The target is a UPF0033 domain-containing protein.

Target sequence: MAEQKVDVKGETCPVPLVEARKALRKAAPGDIVEIEGTHPASKKEIPMAVEALGLELVDIQEKNGVWTIKIRK

Starting nanobody, numbered sequentially along the chain: DVQLVESGGGLVQPGGSLRLSCAASGDTSNIDIVGWYRQAPGKQRELVATILDGGYPAYADSVKGRFTISRDNAKNTVYLQMNSLRPEDTAVYYCNADDDSEEDEDAEYWGQGTLVTVSS

In silico complex, binder last:
Amino acid sequence: MAEQKVDVKGETCPVPLVEARKALRKAAPGDIVEIEGTHPASKKEIPMAVEALGLELVDIQEKNGVWTIKIRK
Amino acid sequence: DVQLVESGGGLVQPGGSLRLSCAASGDTSNIDIVGWYRQAPGKQRELVATILDGGYPAYADSVKGRFTISRDNAKNTVYLQMNSLRPEDTAVYYCNADDDSEEDEDAEYWGQGTLVTVSS
């Protein structure tokens, strides 16, 4: 089981979502994609898109304005 | 190989509407992300709307509520409905498609661009 990190700090909607989807495309089933960003609207949007794609949201955290979302393919 | 052909650009007054079309042809089976970008003179190209392979749309804050992206799978065409247009929406609009069959490269396809001018 592999883990891939995606850095979208400083990016705004819908760029973080697009980058997350690209990483998920490359991931194997069961892999973890970890997205790190700062845009508040994207923190809300990504979990909704993950649900719509039928994927698992493993974790969502934030400290000091930097959020991290983990998605299992 | 994928070709994208944009259409629907033109001159429109503020408050008006336009619908842009992006027709895809070729081997489109692996395209999972389609987006509309725009580039105004002297500015960097910006992503304004995207639609994912599950039909999930997303928008830049500057166009949210005014622009709607949609897809007609039967026609392999993605649309951008632009309402309540403003002079600051003036730009060349580009369709972009991302192909998941190109694992070793950044495989993106771009249309030629279609000019949208919002002016009285």

All structures and binding changes described here are computed by a structure prediction model rather than measured.

## Variant 1: CDR3 positions 98 and 108

D98S/E108I leaves predicted binding essentially unchanged. In the starting design, binder D98 only grazes target K22 and R25, and E108 makes no steady contact. In the variant, S98 forms a hydrogen bond with target R21, and I108 packs against target P14 and V18. The nanobody also sits differently on the target, so these contacts belong to another arrangement and are not simple additions to the old one. The starting design remains the template, the best design so far, on which the next variant is built.

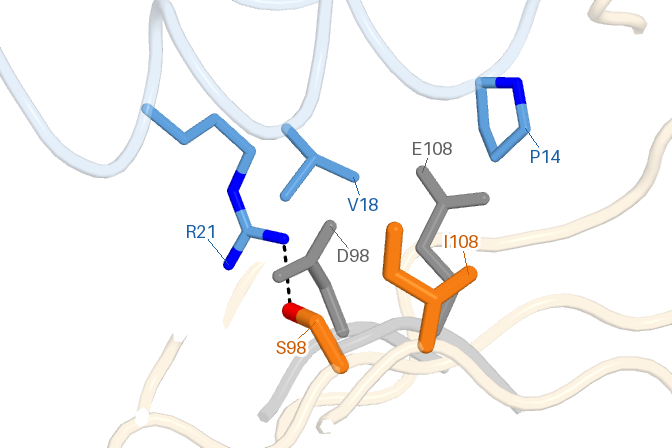
D98S/E108I near target P14, V18 and R21, with the old binder laid onto the new pose; old side chains are gray, new ones orange and target residues blue. Throughout, dashed lines are the polar contacts of just the one model drawn; the text follows the consensus of the predictions, so the two can differ.

## Variant 2: CDR2 position 56

With Y56F, predicted binding is improved. The CDR2 tyrosine lies against target L17, E45, M48 and A49, a mostly nonpolar helical surface. Phenylalanine keeps all of these contacts and adds target A52. The substitution removes only a hydroxyl group, which is costly to bury without a hydrogen-bonding partner, so a plain hydrocarbon ring probably settles more easily on this patch. Y56F is carried forward in the template.

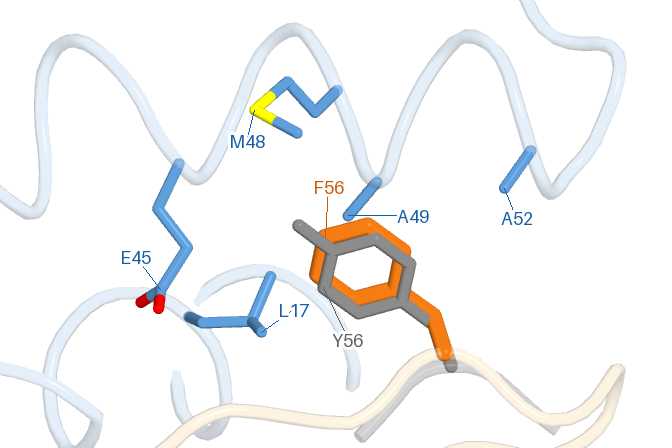
Y56F with target L17, E45, M48, A49 and A52.

## Variant 3: CDR1 position 33 and CDR2 position 59

The I33S/Y59F variant is predicted to bind much more weakly. Binder I33 packs against target V18, R21 and K22, whereas the small, polar serine holds no steady contact. At binder position 59, either aromatic residue merely brushes target C13, P14 and E45.

The effects spread further. Binder D32 and L52 both stop packing against target R21, and binder L47 shifts from target V15 to V18. A new contact between binder K64 and target C13, and a salt bridge between binder E108 and target K22, do not compensate. Loss of the isoleucine is the likelier cause, although the two substitutions are not tested separately. Neither is kept.

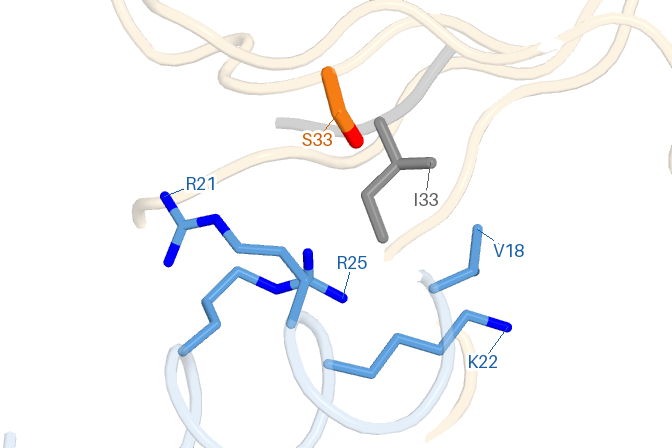
I33S with target V18, R21, K22 and R25.

## Variant 4: CDR3 position 104

D104N makes no appreciable difference to predicted binding. Neither the aspartate nor the asparagine has a steady contact with the target, which fits the indifference to losing this charge. Binder F56 no longer reaches target A52, with no evident cost. The template stays as it is.

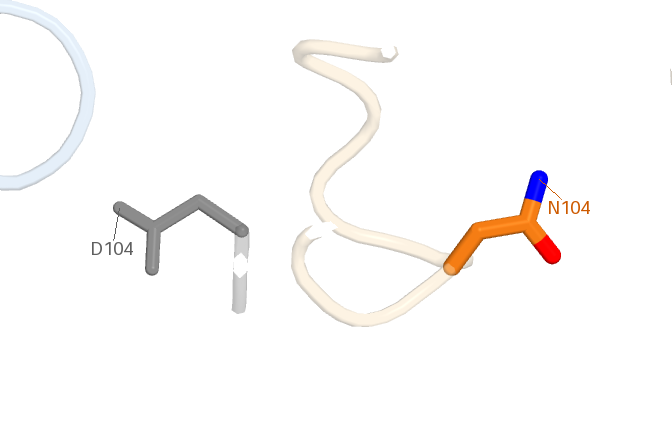
D104N, with the old binder laid onto the new pose and no target residue close enough to be drawn.

## Variant 5: CDR2 positions 50 and 58

T50L/A58Y sharply reduces predicted binding. In the template, binder T50 rests on target P14 and V18, and binder A58 on target E45. The model cannot place the variant with confidence, so there are no new contacts to interpret. Both substitutions enlarge a small side chain that already touches the target, making crowding a plausible explanation, though either or both could be responsible. The pair is discarded.

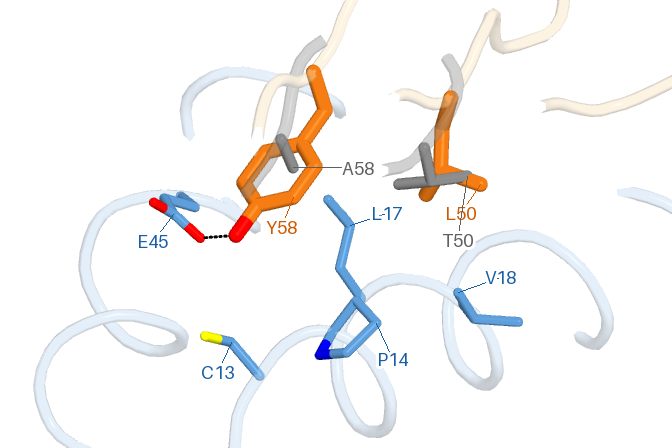
T50L/A58Y with target C13, P14, L17, V18 and E45.

## Variant 6: CDR1 position 33 and CDR2 position 59

Predicted binding is reduced for I33Q/Y59V. Glutamine at binder position 33 still packs against target V18 but gives up the isoleucine's contacts with R21 and K22. V59 remains marginal, skimming target C13 and P14 and no longer reaching E45. Binder F56 also loses target A52.

Both polar replacements of I33 thus come with less packing and weaker predicted binding. This suggests a need for a hydrophobic side chain against the target's valine and the carbon stems of its arginine and lysine, with the caveat that position 59 changes in both variants. The template is retained.

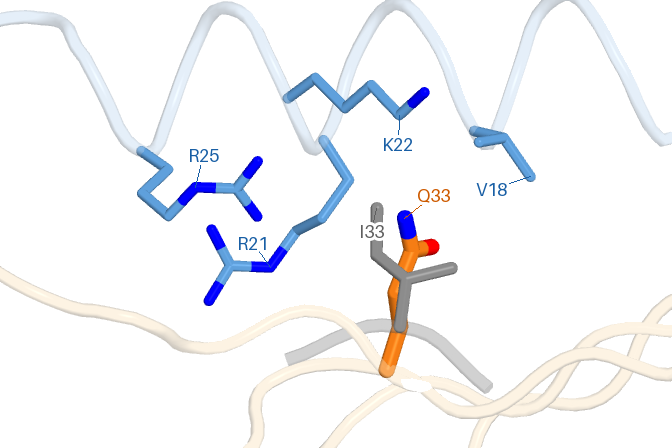
I33Q with target V18, R21, K22 and R25.

## Variant 7: CDR2 position 59 and CDR3 position 100

For Y59K/D100Q, predicted binding is about the same as the template's. K59 has the same glancing contacts as the tyrosine with target C13, P14 and E45, and Q100 packs against target R25 as the aspartate does. Tolerance of so different a residue at position 59 supports the inference that I33 accounts for the losses in variants 3 and 6. Neither substitution is adopted.

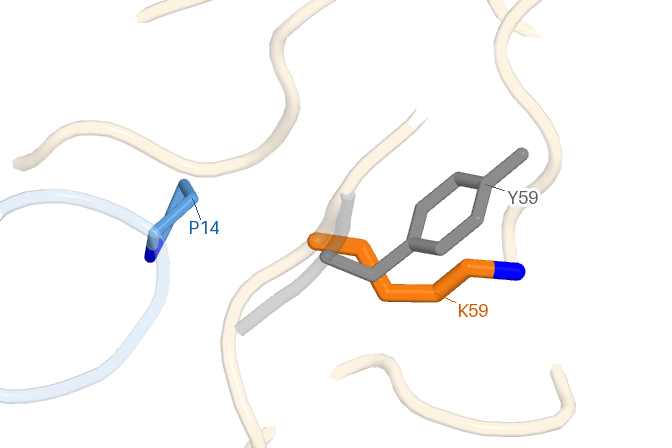
Y59K with target P14.

## Variant 8: CDR2 position 52 and CDR3 position 100

L52N/D100Y is predicted to bind far more weakly. In the template, binder L52 packs against target L17 and R21, and binder D100 against target R25. No reliable pose emerges for the variant. Asparagine would put a polar amide against a target leucine, a poor chemical match, but the bulky tyrosine at position 100 may also interfere. The two effects cannot be separated, and the template is unchanged.

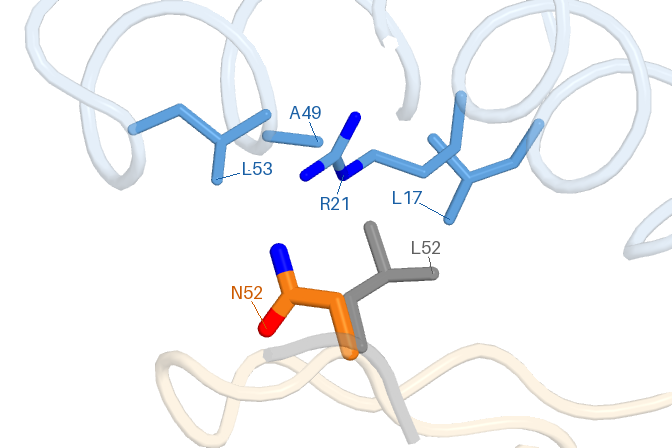
L52N with target L17, R21, A49 and L53, the variant laid onto the earlier design's pose.

## Variant 9: CDR2 positions 52 and 55

L52I/G55K improves predicted binding. Binder I52 keeps the leucine's contacts with target L17 and R21 and also reaches target L53. Binder G55 has no steady contact, while K55 packs against that same target leucine, presumably through the carbon portion of its side chain. Binder D53 now touches it as well.

CDR2 therefore covers an additional hydrophobic residue while staying nonpolar at position 52. This wider coverage probably explains the gain, though neither substitution can be credited alone. Both join Y56F in the template.

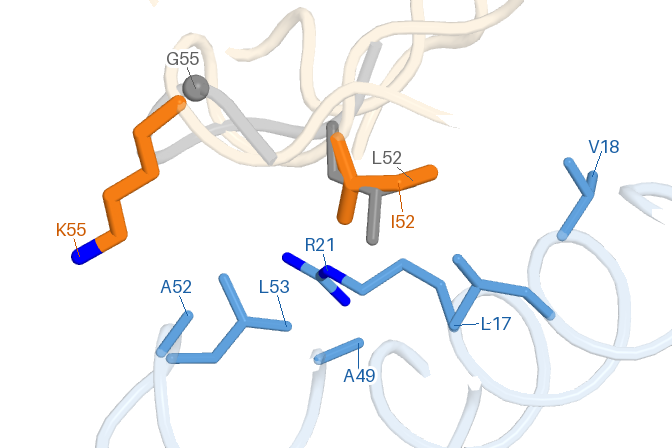
L52I/G55K with target L17, V18, R21, A49, A52 and L53.

## Variant 10: CDR2 position 56 and CDR3 position 101

With F56W/S101I, predicted binding is reduced. Tryptophan keeps the phenylalanine's contacts with target M48, A49 and A52 but loses L17, and the hydrogen bond between framework D61 and target H39 disappears. Binder position 101 has no steady contact as either serine or isoleucine. That points to the tryptophan, whose larger ring may fit the patch less well and displace the binder somewhat. The template keeps F56 and S101.

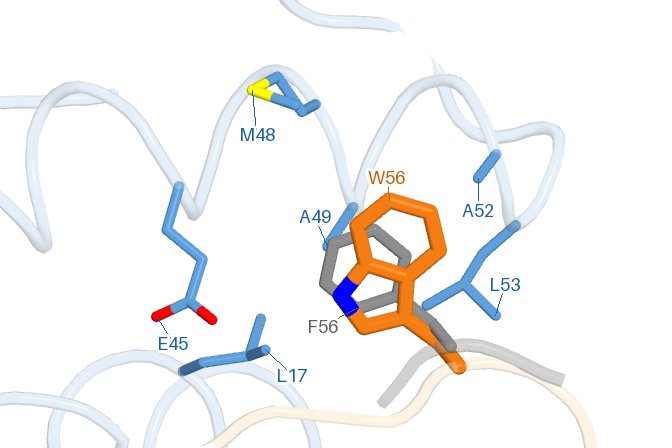
F56W with target L17, E45, M48, A49, A52 and L53.

## Variant 11: CDR3 position 99

D99E leaves predicted binding effectively unchanged. The longer side chain has the same charge and, like the aspartate, makes only slight contact with target R25. Neighboring binder D98 loses its salt bridge to R25 without an apparent penalty, suggesting that this ion pair contributes little. The substitution is not carried forward.

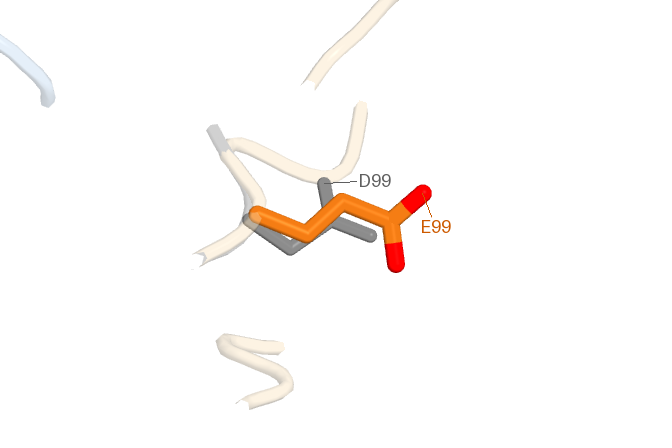
D99E, with no target residue close enough to be drawn.

## Variant 12: CDR2 position 56

The F56H variant is predicted to bind more weakly. Where phenylalanine spans target L17, M48, A49 and A52, histidine touches only A49. Binder I33 also loses target V18, and the salt bridge from binder D98 to target R25 is gone. This single substitution shows that an aromatic ring is not sufficient here. The smaller, more polar imidazole is probably a poor cover for the nonpolar patch, so F56 stays.

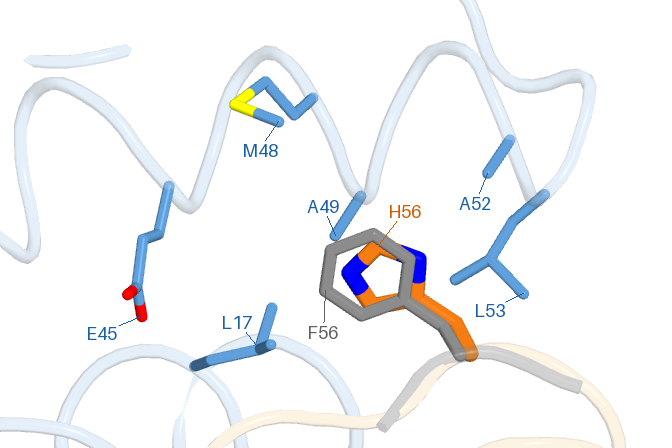
F56H with target L17, E45, M48, A49, A52 and L53.

## Variant 13: CDR2 position 53 and CDR3 position 100

D53Y/D100P greatly reduces predicted binding. In the template, binder D53 forms a salt bridge with target R21, and binder D100 forms one with target R25. Y53 hydrogen-bonds to R21 and packs against it and target L53, while P100 still touches R25, but neither can form a salt bridge.

Packing is also lost between binder D32 and target R21, binder I33 and target V18, and binder F56 and target A52, although binder L47 gains target V18. Since glutamine is tolerated at position 100 in variant 7, the charge at 53 may matter more. Proline could also distort CDR3, so the cause remains uncertain. Both substitutions are dropped.

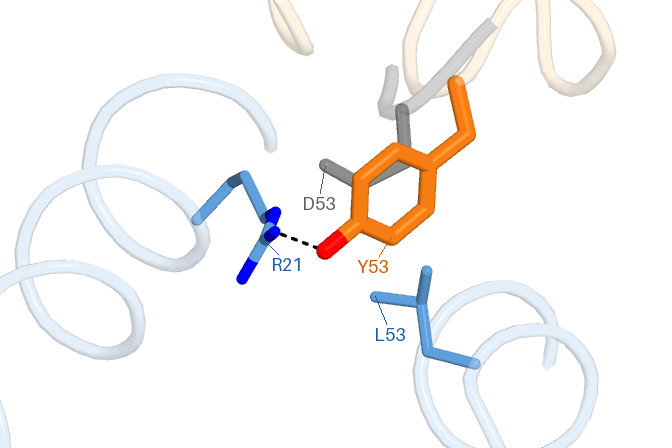
D53Y with target R21 and L53.

## Variant 14: CDR1 position 32 and CDR2 position 56

Predicted binding is roughly unchanged with D32Y/F56V. Binder D32 forms salt bridges with target R21 and R25, and the tyrosine packs against both arginines instead. V56 keeps target A49 and gains target L53, but loses L17, M48 and A52. Elsewhere, binder L47 takes up target V18 as I33 leaves it, and binder D98 loses its salt bridge to target R25.

The contacts do not readily explain why so many losses cost so little. Valine may be adequate because it is wholly nonpolar, or the tyrosine may offset a loss at position 56. The template is not updated.

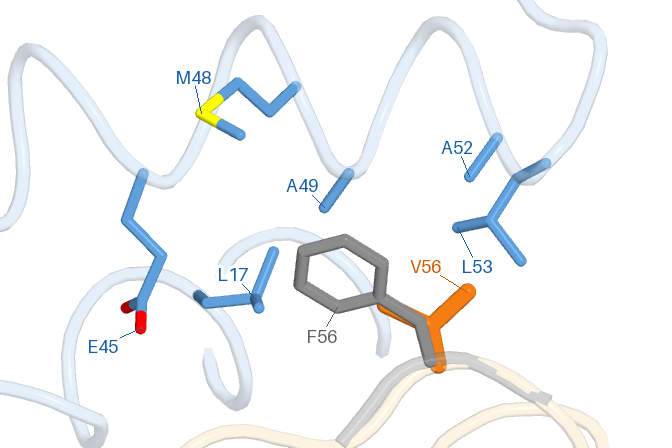
F56V with target L17, E45, M48, A49, A52 and L53.

## Variant 15: CDR3 positions 98 and 100

D98K/D100N produces no clear change in predicted binding. The template's D98 forms salt bridges with target K22 and R25, and its D100 with R25. In the variant, K98 lies against target P14, L17 and V18, and N100 against target K22. As in variant 1, the nanobody adopts a different pose, so the result says little about how these residues would behave in the original one. The template stands.

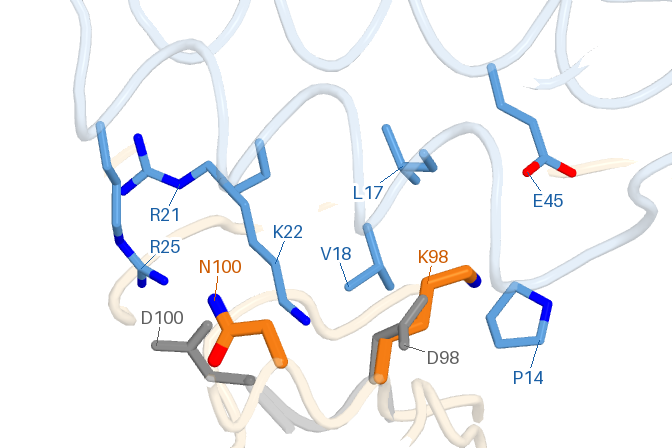
D98K/D100N with target P14, L17, V18, R21, K22, R25 and E45, the old binder laid onto the new pose.

## Variant 16: CDR3 positions 98 and 99

The D98N/D99W variant is predicted to bind more tightly. N98 gives up the aspartate's salt bridges with target K22 and R25 and only grazes those residues. W99, like D99, hardly reaches R25. The contacts do not account for the improvement. Removing two charges from a very acidic CDR3 might favor a better loop conformation, but this is conjecture, and neither substitution is tested alone. Both are kept.

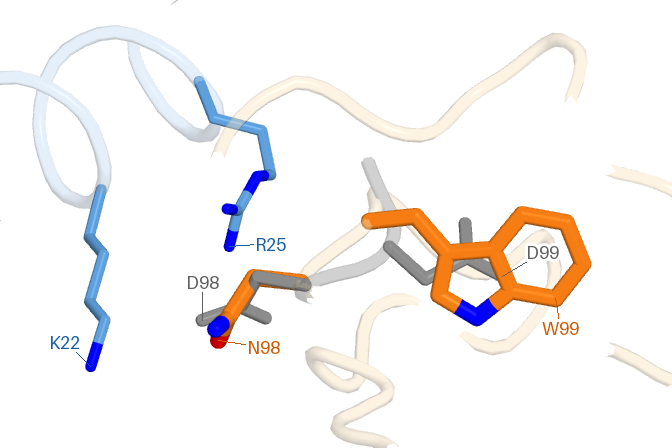
D98N/D99W with target K22 and R25.

## The resulting design and the target's preferences

The best design is variant 16, which carries L52I/G55K/Y56F/D98N/D99W. Its predicted binding is much improved over the start, and the modelled interface is moderately confident.

Final sequence: DVQLVESGGGLVQPGGSLRLSCAASGDTSNIDIVGWYRQAPGKQRELVATIIDGKFPAYADSVKGRFTISRDNAKNTVYLQMNSLRPEDTAVYYCNANWDSEEDEDAEYWGQGTLVTVSS

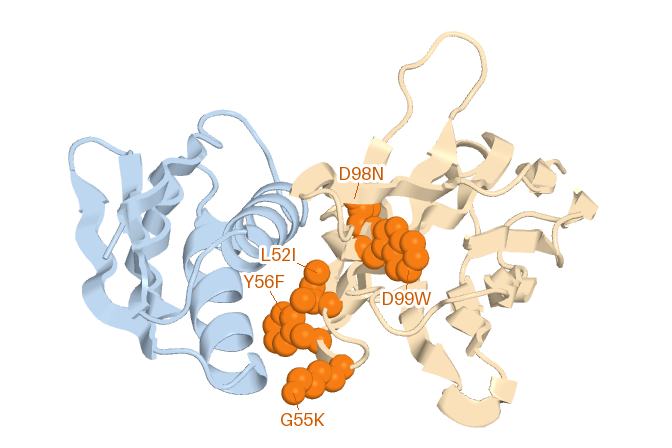
The whole final complex, with the target pale blue, the binder pale orange and the side chains that differ from the start as orange spheres.

The predictions favor a binder that covers the target's nonpolar helical surface and meets the basic residues beside it. CDR2 supplies much of that cover. Phenylalanine is the best-supported choice at binder position 56, against target L17, M48, A49 and A52. Tyrosine and histidine do less well, as apparently does tryptophan, while valine is tolerated alongside D32Y. Binder I52 and K55 together extend the contact to target L53. Binder I33 appears to provide useful hydrophobic packing on target V18 and R21, and L47 and T50 cover the area around target P14.

Among the polar contacts, binder D53 paired with target R21 seems the most worth preserving. The final model also has salt bridges from binder D32 to target R21 and R25 and from binder D106 to target R25 and K26, plus a hydrogen bond from binder D61 to target H39. Not every acid is needed: variants lacking the charge at 32, 98, 99, 100 or 104 can match or exceed their template, and N98 with W99 is favored. Position 59 also appears permissive.

The predictions argue against polar replacements at 33 and 52, enlarging 50 and 58 together, and combining the loss of D53 with proline at 100. Each of these cautions rests on paired substitutions, so the role of any one residue remains an inference.